# An antibody Fv against an Acidianus SHSP domain

The binder covers a surface made largely of β-strands and their neighbouring loops and helical turns, where aromatic and aliphatic side chains lie among a few charged ones. The target is an SHSP domain-containing protein from Acidianus, possibly represented here by just one domain.

Target sequence: MMVEDPEIDVLFTDKKVLVLMDFRDRDLKTTDLLIRADSSYLYVYDPHSNSVVKVIQFPKRVDFSSLQVTEKNGIISVTLLKYT

Starting Fv: VH: QVQLVQSGAEVKKPGASVKVSCKASGYNFLIYEVSWVRQAPGQGIEWMGWIFALIGRTNYAQKVQGRVTMTTDRSTSTAYMDLRSLRSDDTAVYYCARLAQGRYYSFNPGPDIDVWGQGTTVTVSS VL: DVVMTQSPLSLPVTLGQPASISCRSSQSLLASGGNNYLNWFQQRPGQSPRRLIYKASNRDSGVPDRFSGSGSGTDFTLKISRVEAEDVGFYYCMQDAYGSYTFGGGTKVEIK

Numbering is sequential along each chain, not by an antibody scheme. Binder residues are marked VH or VL, and unmarked residues belong to the target. All structures and outcomes come from a model that predicts structure, and none has been tested experimentally.

At the start, VH CDR1 and CDR2 cover target L34, R36, D38, Y41, Y43, Y45 and V52. VH CDR3 runs along I35 and reaches F64 and V69, while VL CDR1 sits by D63 and S65. Each mutant is compared with the parent, the best design so far.

## The VH loops around target L34 to R36

The mutant VH E33→L/I55→F/Y104→N ranks worse than the starting parent. The model cannot place it reliably, so its contacts are unknown. In the parent, VH E33 forms a salt bridge with R36, VH I55 rests on Y43, and VH Y104 covers L34 and R36. Leucine cannot keep the salt bridge and asparagine offers little nonpolar surface, so either could contribute.

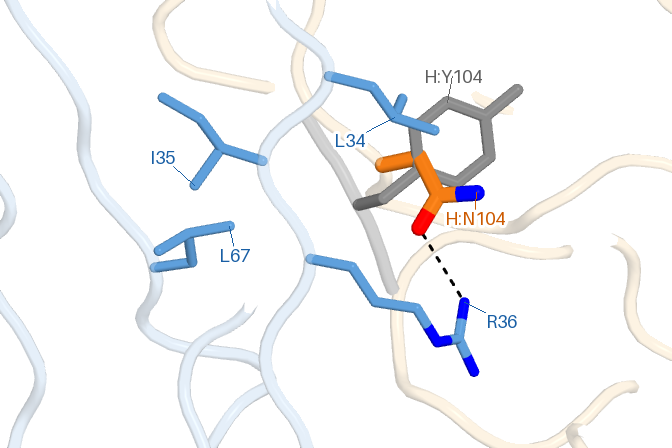
VH Y104→N beside target L34, I35 and R36, with the old side chain gray, the new one orange and target residues blue. Here and below, any dashes link polar atoms that lie close in one sampled model; the discussion ignores those that don't recur across predictions.

With VH I31→N/L54→Y, predicted binding is reduced, and the binding mode is again uncertain. The original aliphatic pair shares target Y45, with VH I31 also touching L34 and VH L54 touching V52. A polar amide and a larger ring may fit this nonpolar patch less well.

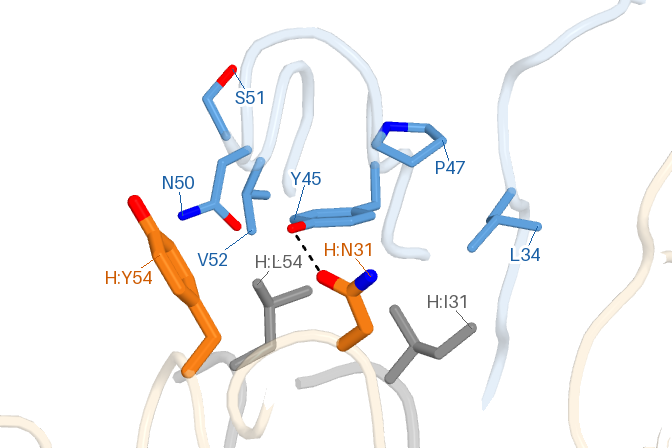
VH L54→Y and I31→N with target L34, Y45 and V52.

VH I31→L/F52→H/Y105→L ranks far lower and yields no dependable complex. It alters the cover over L34 and Y45, the VH F52 ring against R36 and Y43, and VH Y105, which touches V69 and hydrogen bonds to I35 backbone to backbone. The loss cannot be assigned to any one site.

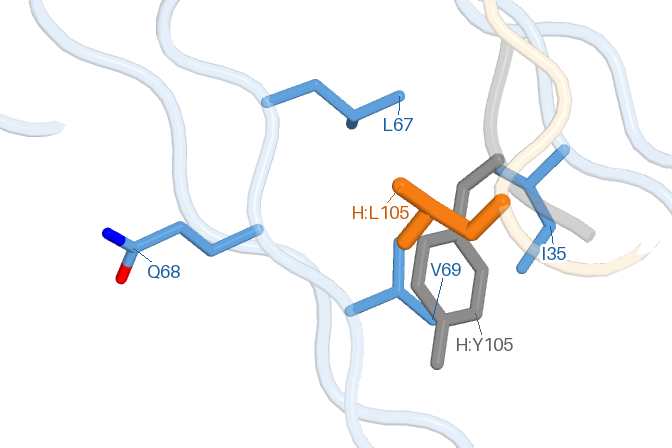
VH Y105→L near target I35, L67 and V69.

Replacing a stretch of CDR3, VH R103→D/Y104→E/Y105→W, is expected to reduce affinity. No trustworthy placement emerges. In the parent these residues meet F64, L34, R36 and V69. Although R36 is positive, much of that surface is nonpolar, and carboxylates may be costly to bury against it.

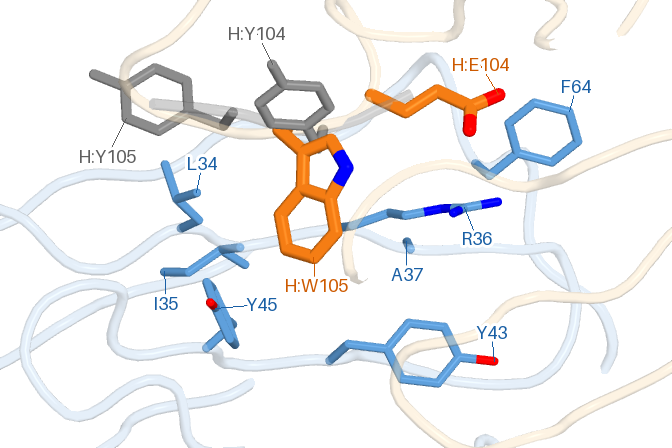
VH Y105→W and Y104→E with target L34, I35, R36 and F64.

VH E33→D/Y105→L with VL S32→H also ranks worse, and its orientation on the target is unresolved. Aspartate retains the charge facing R36, but leucine removes the ring beside V69, and histidine replaces a small serine that hydrogen bonds to D63 and touches L81. The parent remains the starting design.

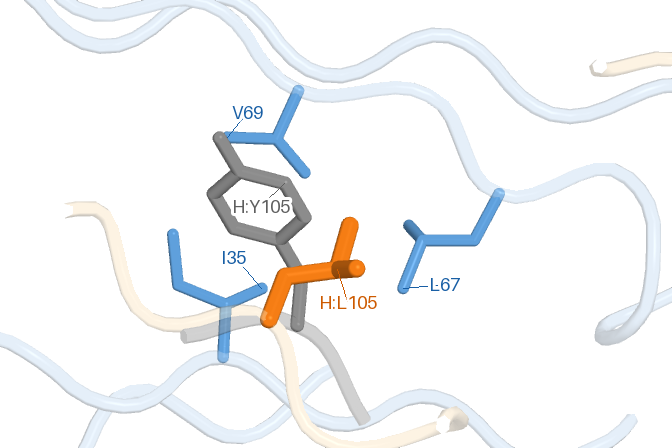
VH Y105→L with target I35, L67 and V69.

## Target R36, D38 and their aromatic neighbours

VH E33→D/R57→T ranks better. The shorter acid at VH 33 keeps the salt bridge with R36. VH T57 gives up arginine's salt bridge with D38 and its contact with Y41, only grazing Y43, and VH F52 loses Y43. These contacts do not explain the gain, though they suggest the D38 bridge is dispensable. Both replacements pass into the new parent.

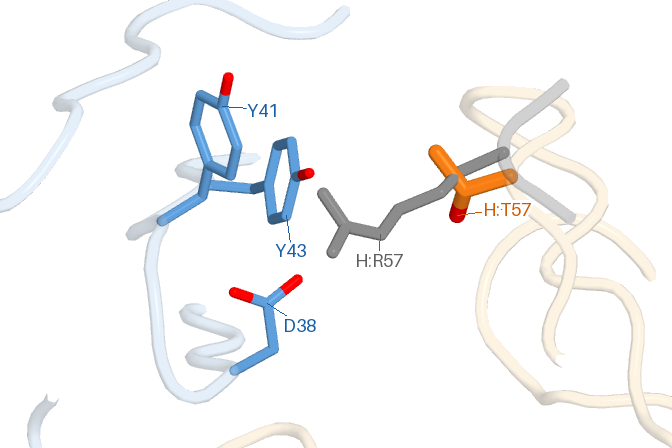
VH R57→T near target D38, Y41 and Y43.

For VH F52→N/T57→R/Y104→I, predicted binding is essentially unchanged. VH R57 restores the D38 salt bridge, VH N52 still lies against R36, and VH I104 keeps R36 while letting go of L34. Gains and losses may cancel, but neither aromatic ring seems indispensable in this combination. The parent is kept.

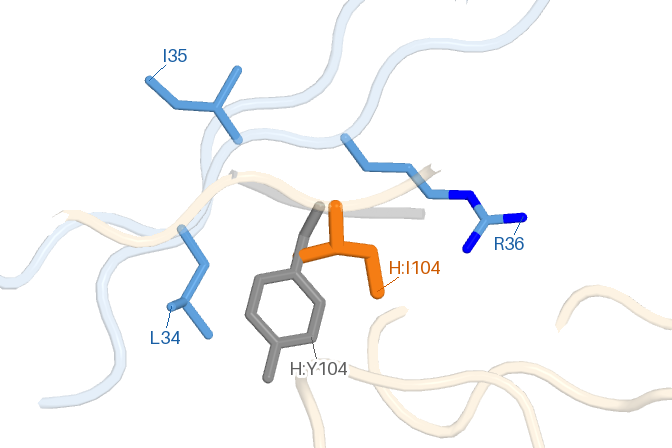
VH Y104→I beside target L34, I35 and R36.

The mutant VH I55→M/Y105→L with VL A31→S ranks lower. VH M55 retains Y43. VH L105 preserves the backbone hydrogen bond with I35 but loses the tyrosine's packing against I35 and V69. VL S31 brushes D63 instead of S65, and neighbouring VL S32 loses a hydrogen bond to D63. Every mutant with VH L105 has fared worse, which suggests the ring matters, although that replacement is never tested alone.

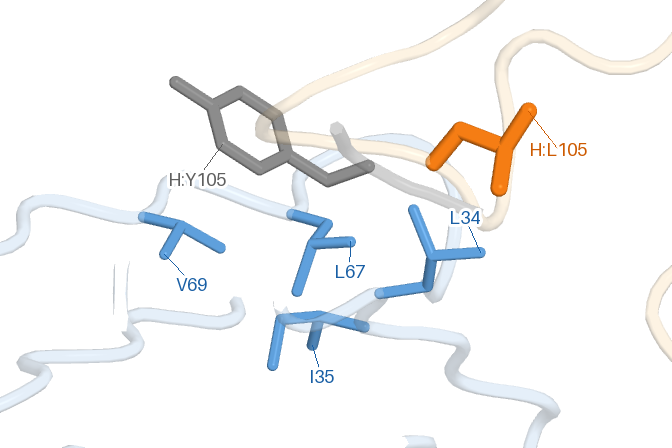
VH Y105→L among target L34, I35, L67 and V69.

## The surface between target Y45 and F64

VH N28→D/R103→D is expected to reduce affinity sharply. The modelled complex is too uncertain to read. In the parent, VH N28 only skims Y45 and P47, while VH R103 lies against F64. Aspartate at VH 103 now features in two unfavourable mutants, perhaps because a short, charged side chain is poor cover for a phenyl ring.

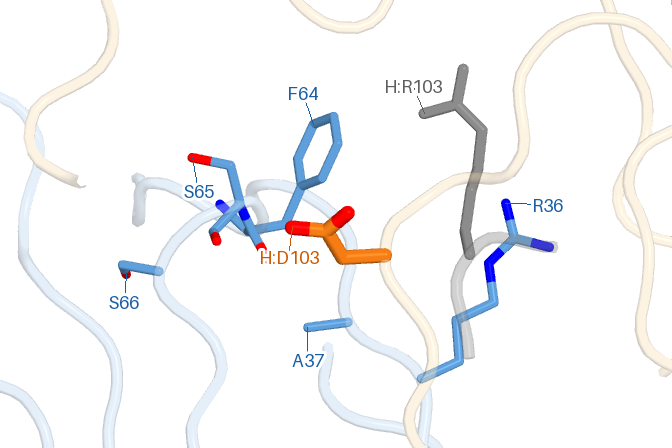
VH R103→D near target R36, A37 and F64.

VH N28→M/F52→E/R103→V ranks worse than the parent. It does make new contacts: VH M28 meets L34 and P47, VH E52 adds a salt bridge with R36, and VH L30 reaches Y45. However, VH V103 leaves F64 and hardly reaches R36, and VH Y104 loses L34. The extra salt bridge apparently cannot offset the other changes, of which the lost F64 contact is a plausible cost.

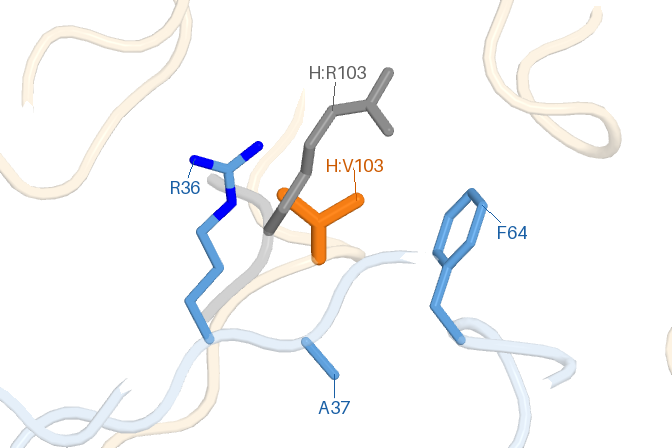
VH R103→V with target R36, A37 and F64.

With VH G102→H/Y104→I and VL A31→L, predicted binding is greatly improved. Glycine made no steady contact, whereas VH H102 sets a ring against F64. VH I104 holds R36 without L34, and VL L31 lightly contacts D63 and S65. VH N28 settles against L34 and Y45, and VH L30 takes up Y45 as VH L54 leaves it.

Since VH I104 also appeared in a neutral mutant, the added cover on F64 is an attractive explanation, but it is not isolated. All three replacements are carried forward.

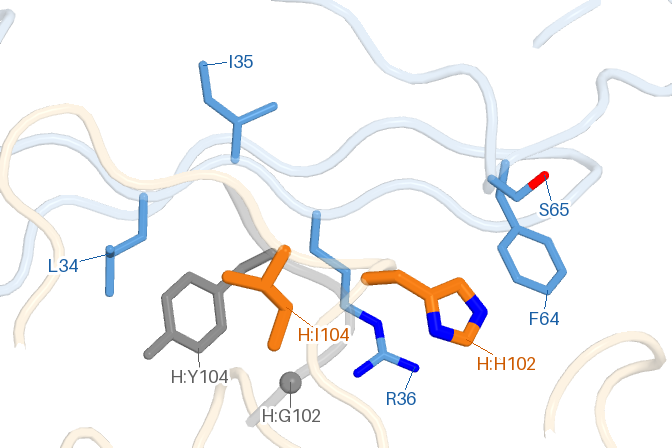
VH Y104→I and G102→H with target L34, R36 and F64.

VH F52→W/T57→R with VL G99→M ranks higher and becomes the parent. VH W52 spans R36 and Y43, as phenylalanine did in the preceding parent, but with a broader ring. VH R57 recovers the D38 salt bridge, and VL M99 reaches D38 and F64 where glycine had no lasting contact. Further cover on F64 may again help.

Elsewhere, VH L54 returns to Y45 and VH Y105 packs against I35, while VH L30 shifts from Y45 to N50 and VH N28 releases L34 and Y45.

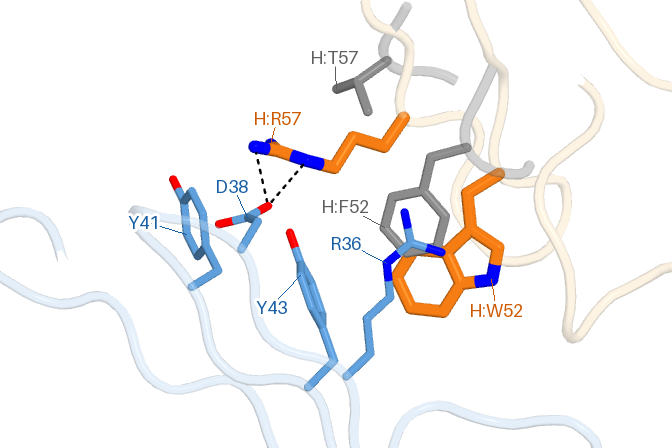
VH F52→W and T57→R beside target R36, D38 and Y43.

## VH CDR3 and CDR1 across the target strands

VH S106→I/F107→T ranks far worse. VH I106 makes fuller contact with L34 than serine did, but the phenylalanine had been nestled among T31, V69, E71 and I76. VH T107 offers only a hydrogen bond to the T31 backbone. VH N108 loses its own bond to that backbone, and VH L30 loses N50. Vacating the phenylalanine's site is the likeliest cost.

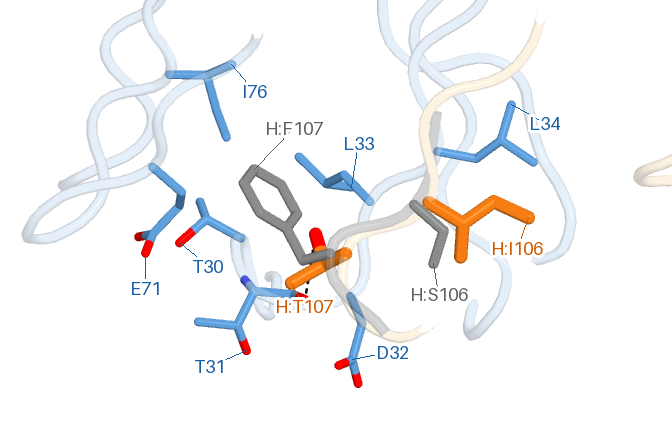
VH F107→T and S106→I with target T31, L34, E71 and I76.

VH R103→Y with VL G33→N is expected to enhance affinity. The arginine touched F64 but put a positive charge close to R36. VH Y103 removes that like-charge pairing, lies against both residues and forms a backbone-to-backbone hydrogen bond with A37. A long, neutral aromatic probably suits this gap better than arginine, aspartate or valine.

VL N33 only grazes S65, much as glycine did, and VL Y37 loses S65. In CDR1, VH N28 gains hydrogen bonds to N50 and the P47 backbone, and the VH I31 backbone bonds to Y45. The parent now includes both replacements.

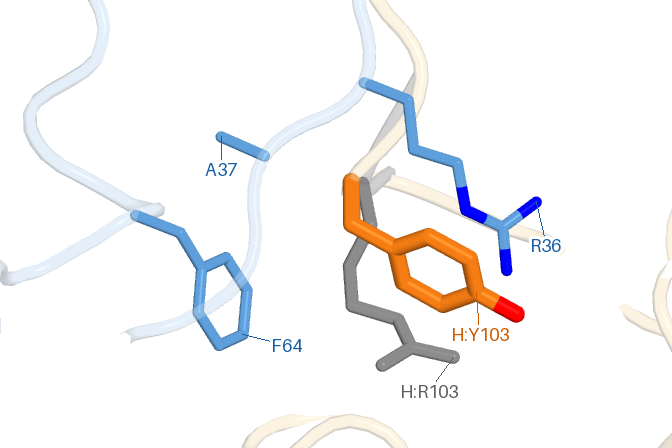
VH R103→Y with target R36, A37 and F64.

Predicted binding is reduced by VH I31→Y/I104→L. VH L104 touches R36 just as isoleucine did. VH Y31 keeps L34 and Y45 but loses P47 and the backbone hydrogen bond to Y45. The VH N28 hydrogen bonds and the contact of VH W52 with Y45 also disappear. This points to a disturbed fit around VH 31, where asparagine and leucine also appeared only in lower-ranking mutants.

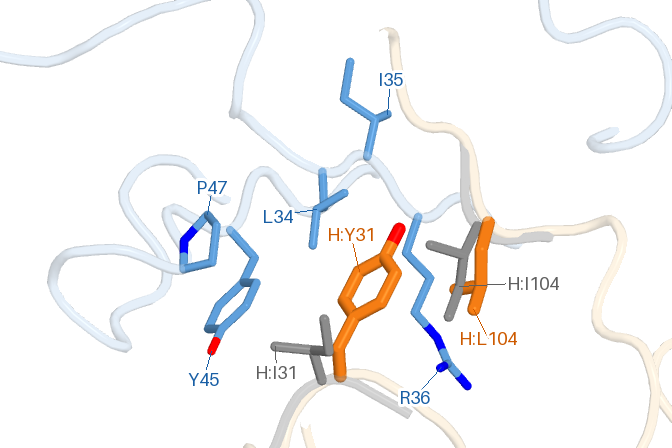
VH I31→Y and I104→L near target L34, R36, Y45 and P47.

VH S106→Y/F107→N ranks far lower. VH Y106 reaches I35, V69 and E71, but VH N107 trades the phenylalanine's packing against T31, V69, T70, E71 and I76 for a hydrogen bond to the T31 backbone. The hydrogen bonds from VH N28 and VH I31 are lost too. A ring at the adjacent position does not seem to substitute for VH F107, though the larger residue at VH 106 could itself be harmful.

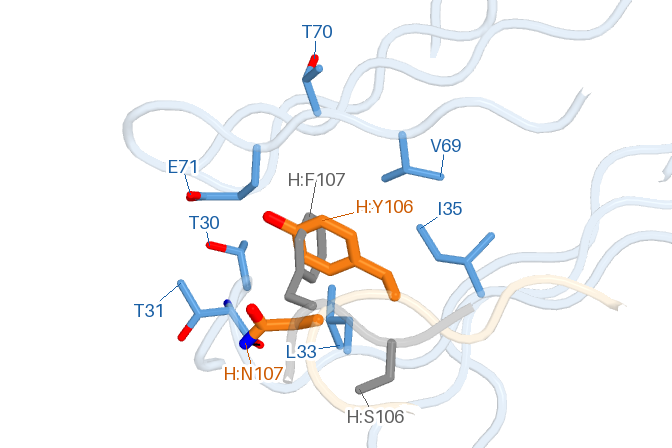
VH F107→N and S106→Y with target T31, I35, V69 and E71.

## What the target surface favors

The best design carries VH E33→D/F52→W/G102→H/R103→Y/Y104→I and VL A31→L/G33→N/G99→M, with VH 57 back at its original arginine. It ranks far better than the start, and its interface is predicted with confidence.

Final Fv: VH: QVQLVQSGAEVKKPGASVKVSCKASGYNFLIYDVSWVRQAPGQGIEWMGWIWALIGRTNYAQKVQGRVTMTTDRSTSTAYMDLRSLRSDDTAVYYCARLAQHYIYSFNPGPDIDVWGQGTTVTVSS VL: DVVMTQSPLSLPVTLGQPASISCRSSQSLLLSNGNNYLNWFQQRPGQSPRRLIYKASNRDSGVPDRFSGSGSGTDFTLKISRVEAEDVGFYYCMQDAYMSYTFGGGTKVEIK

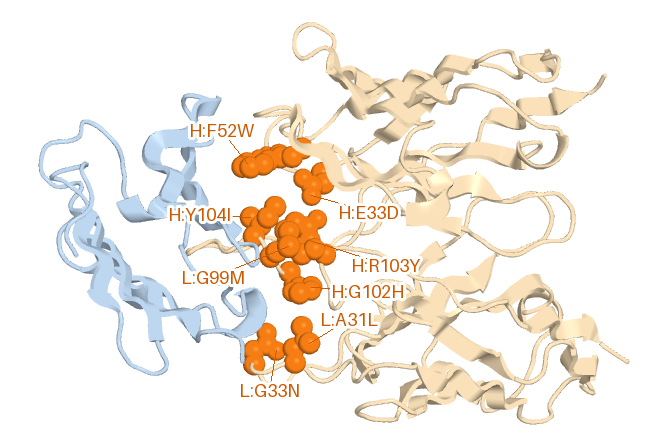
The whole final complex, with the target pale blue, the binder pale orange and side chains that differ from the start as orange spheres.

Because replacements always came in groups, preferences at single positions are inferences. The predictions favor a VH CDR3 that pairs its backbone with target I35 and A37 and presents rings on either side: VH Y105 against I35 and V69, and VH F107 among T31, V69 and I76. They also favor generous, largely nonpolar cover on F64, supplied by VH H102, VH Y103 and VL M99.

Target R36 is best served in these models by an acid at VH 33, with uncharged packing from VH W52, Y103 and I104. The patch of L34, Y43, Y45 and V52 suits aliphatic residues at VH 31, 54 and 55, particularly isoleucine at VH 31. At the rim, VH N28 and VL S32 provide hydrogen bonds, while the salt bridge from VH R57 to D38 appears optional.

The predictions argue against small polar residues at VH 107, leucine at VH 105, and charged or short side chains at VH 103. An added salt bridge or hydrogen bond is not expected to make up for lost packing on this surface.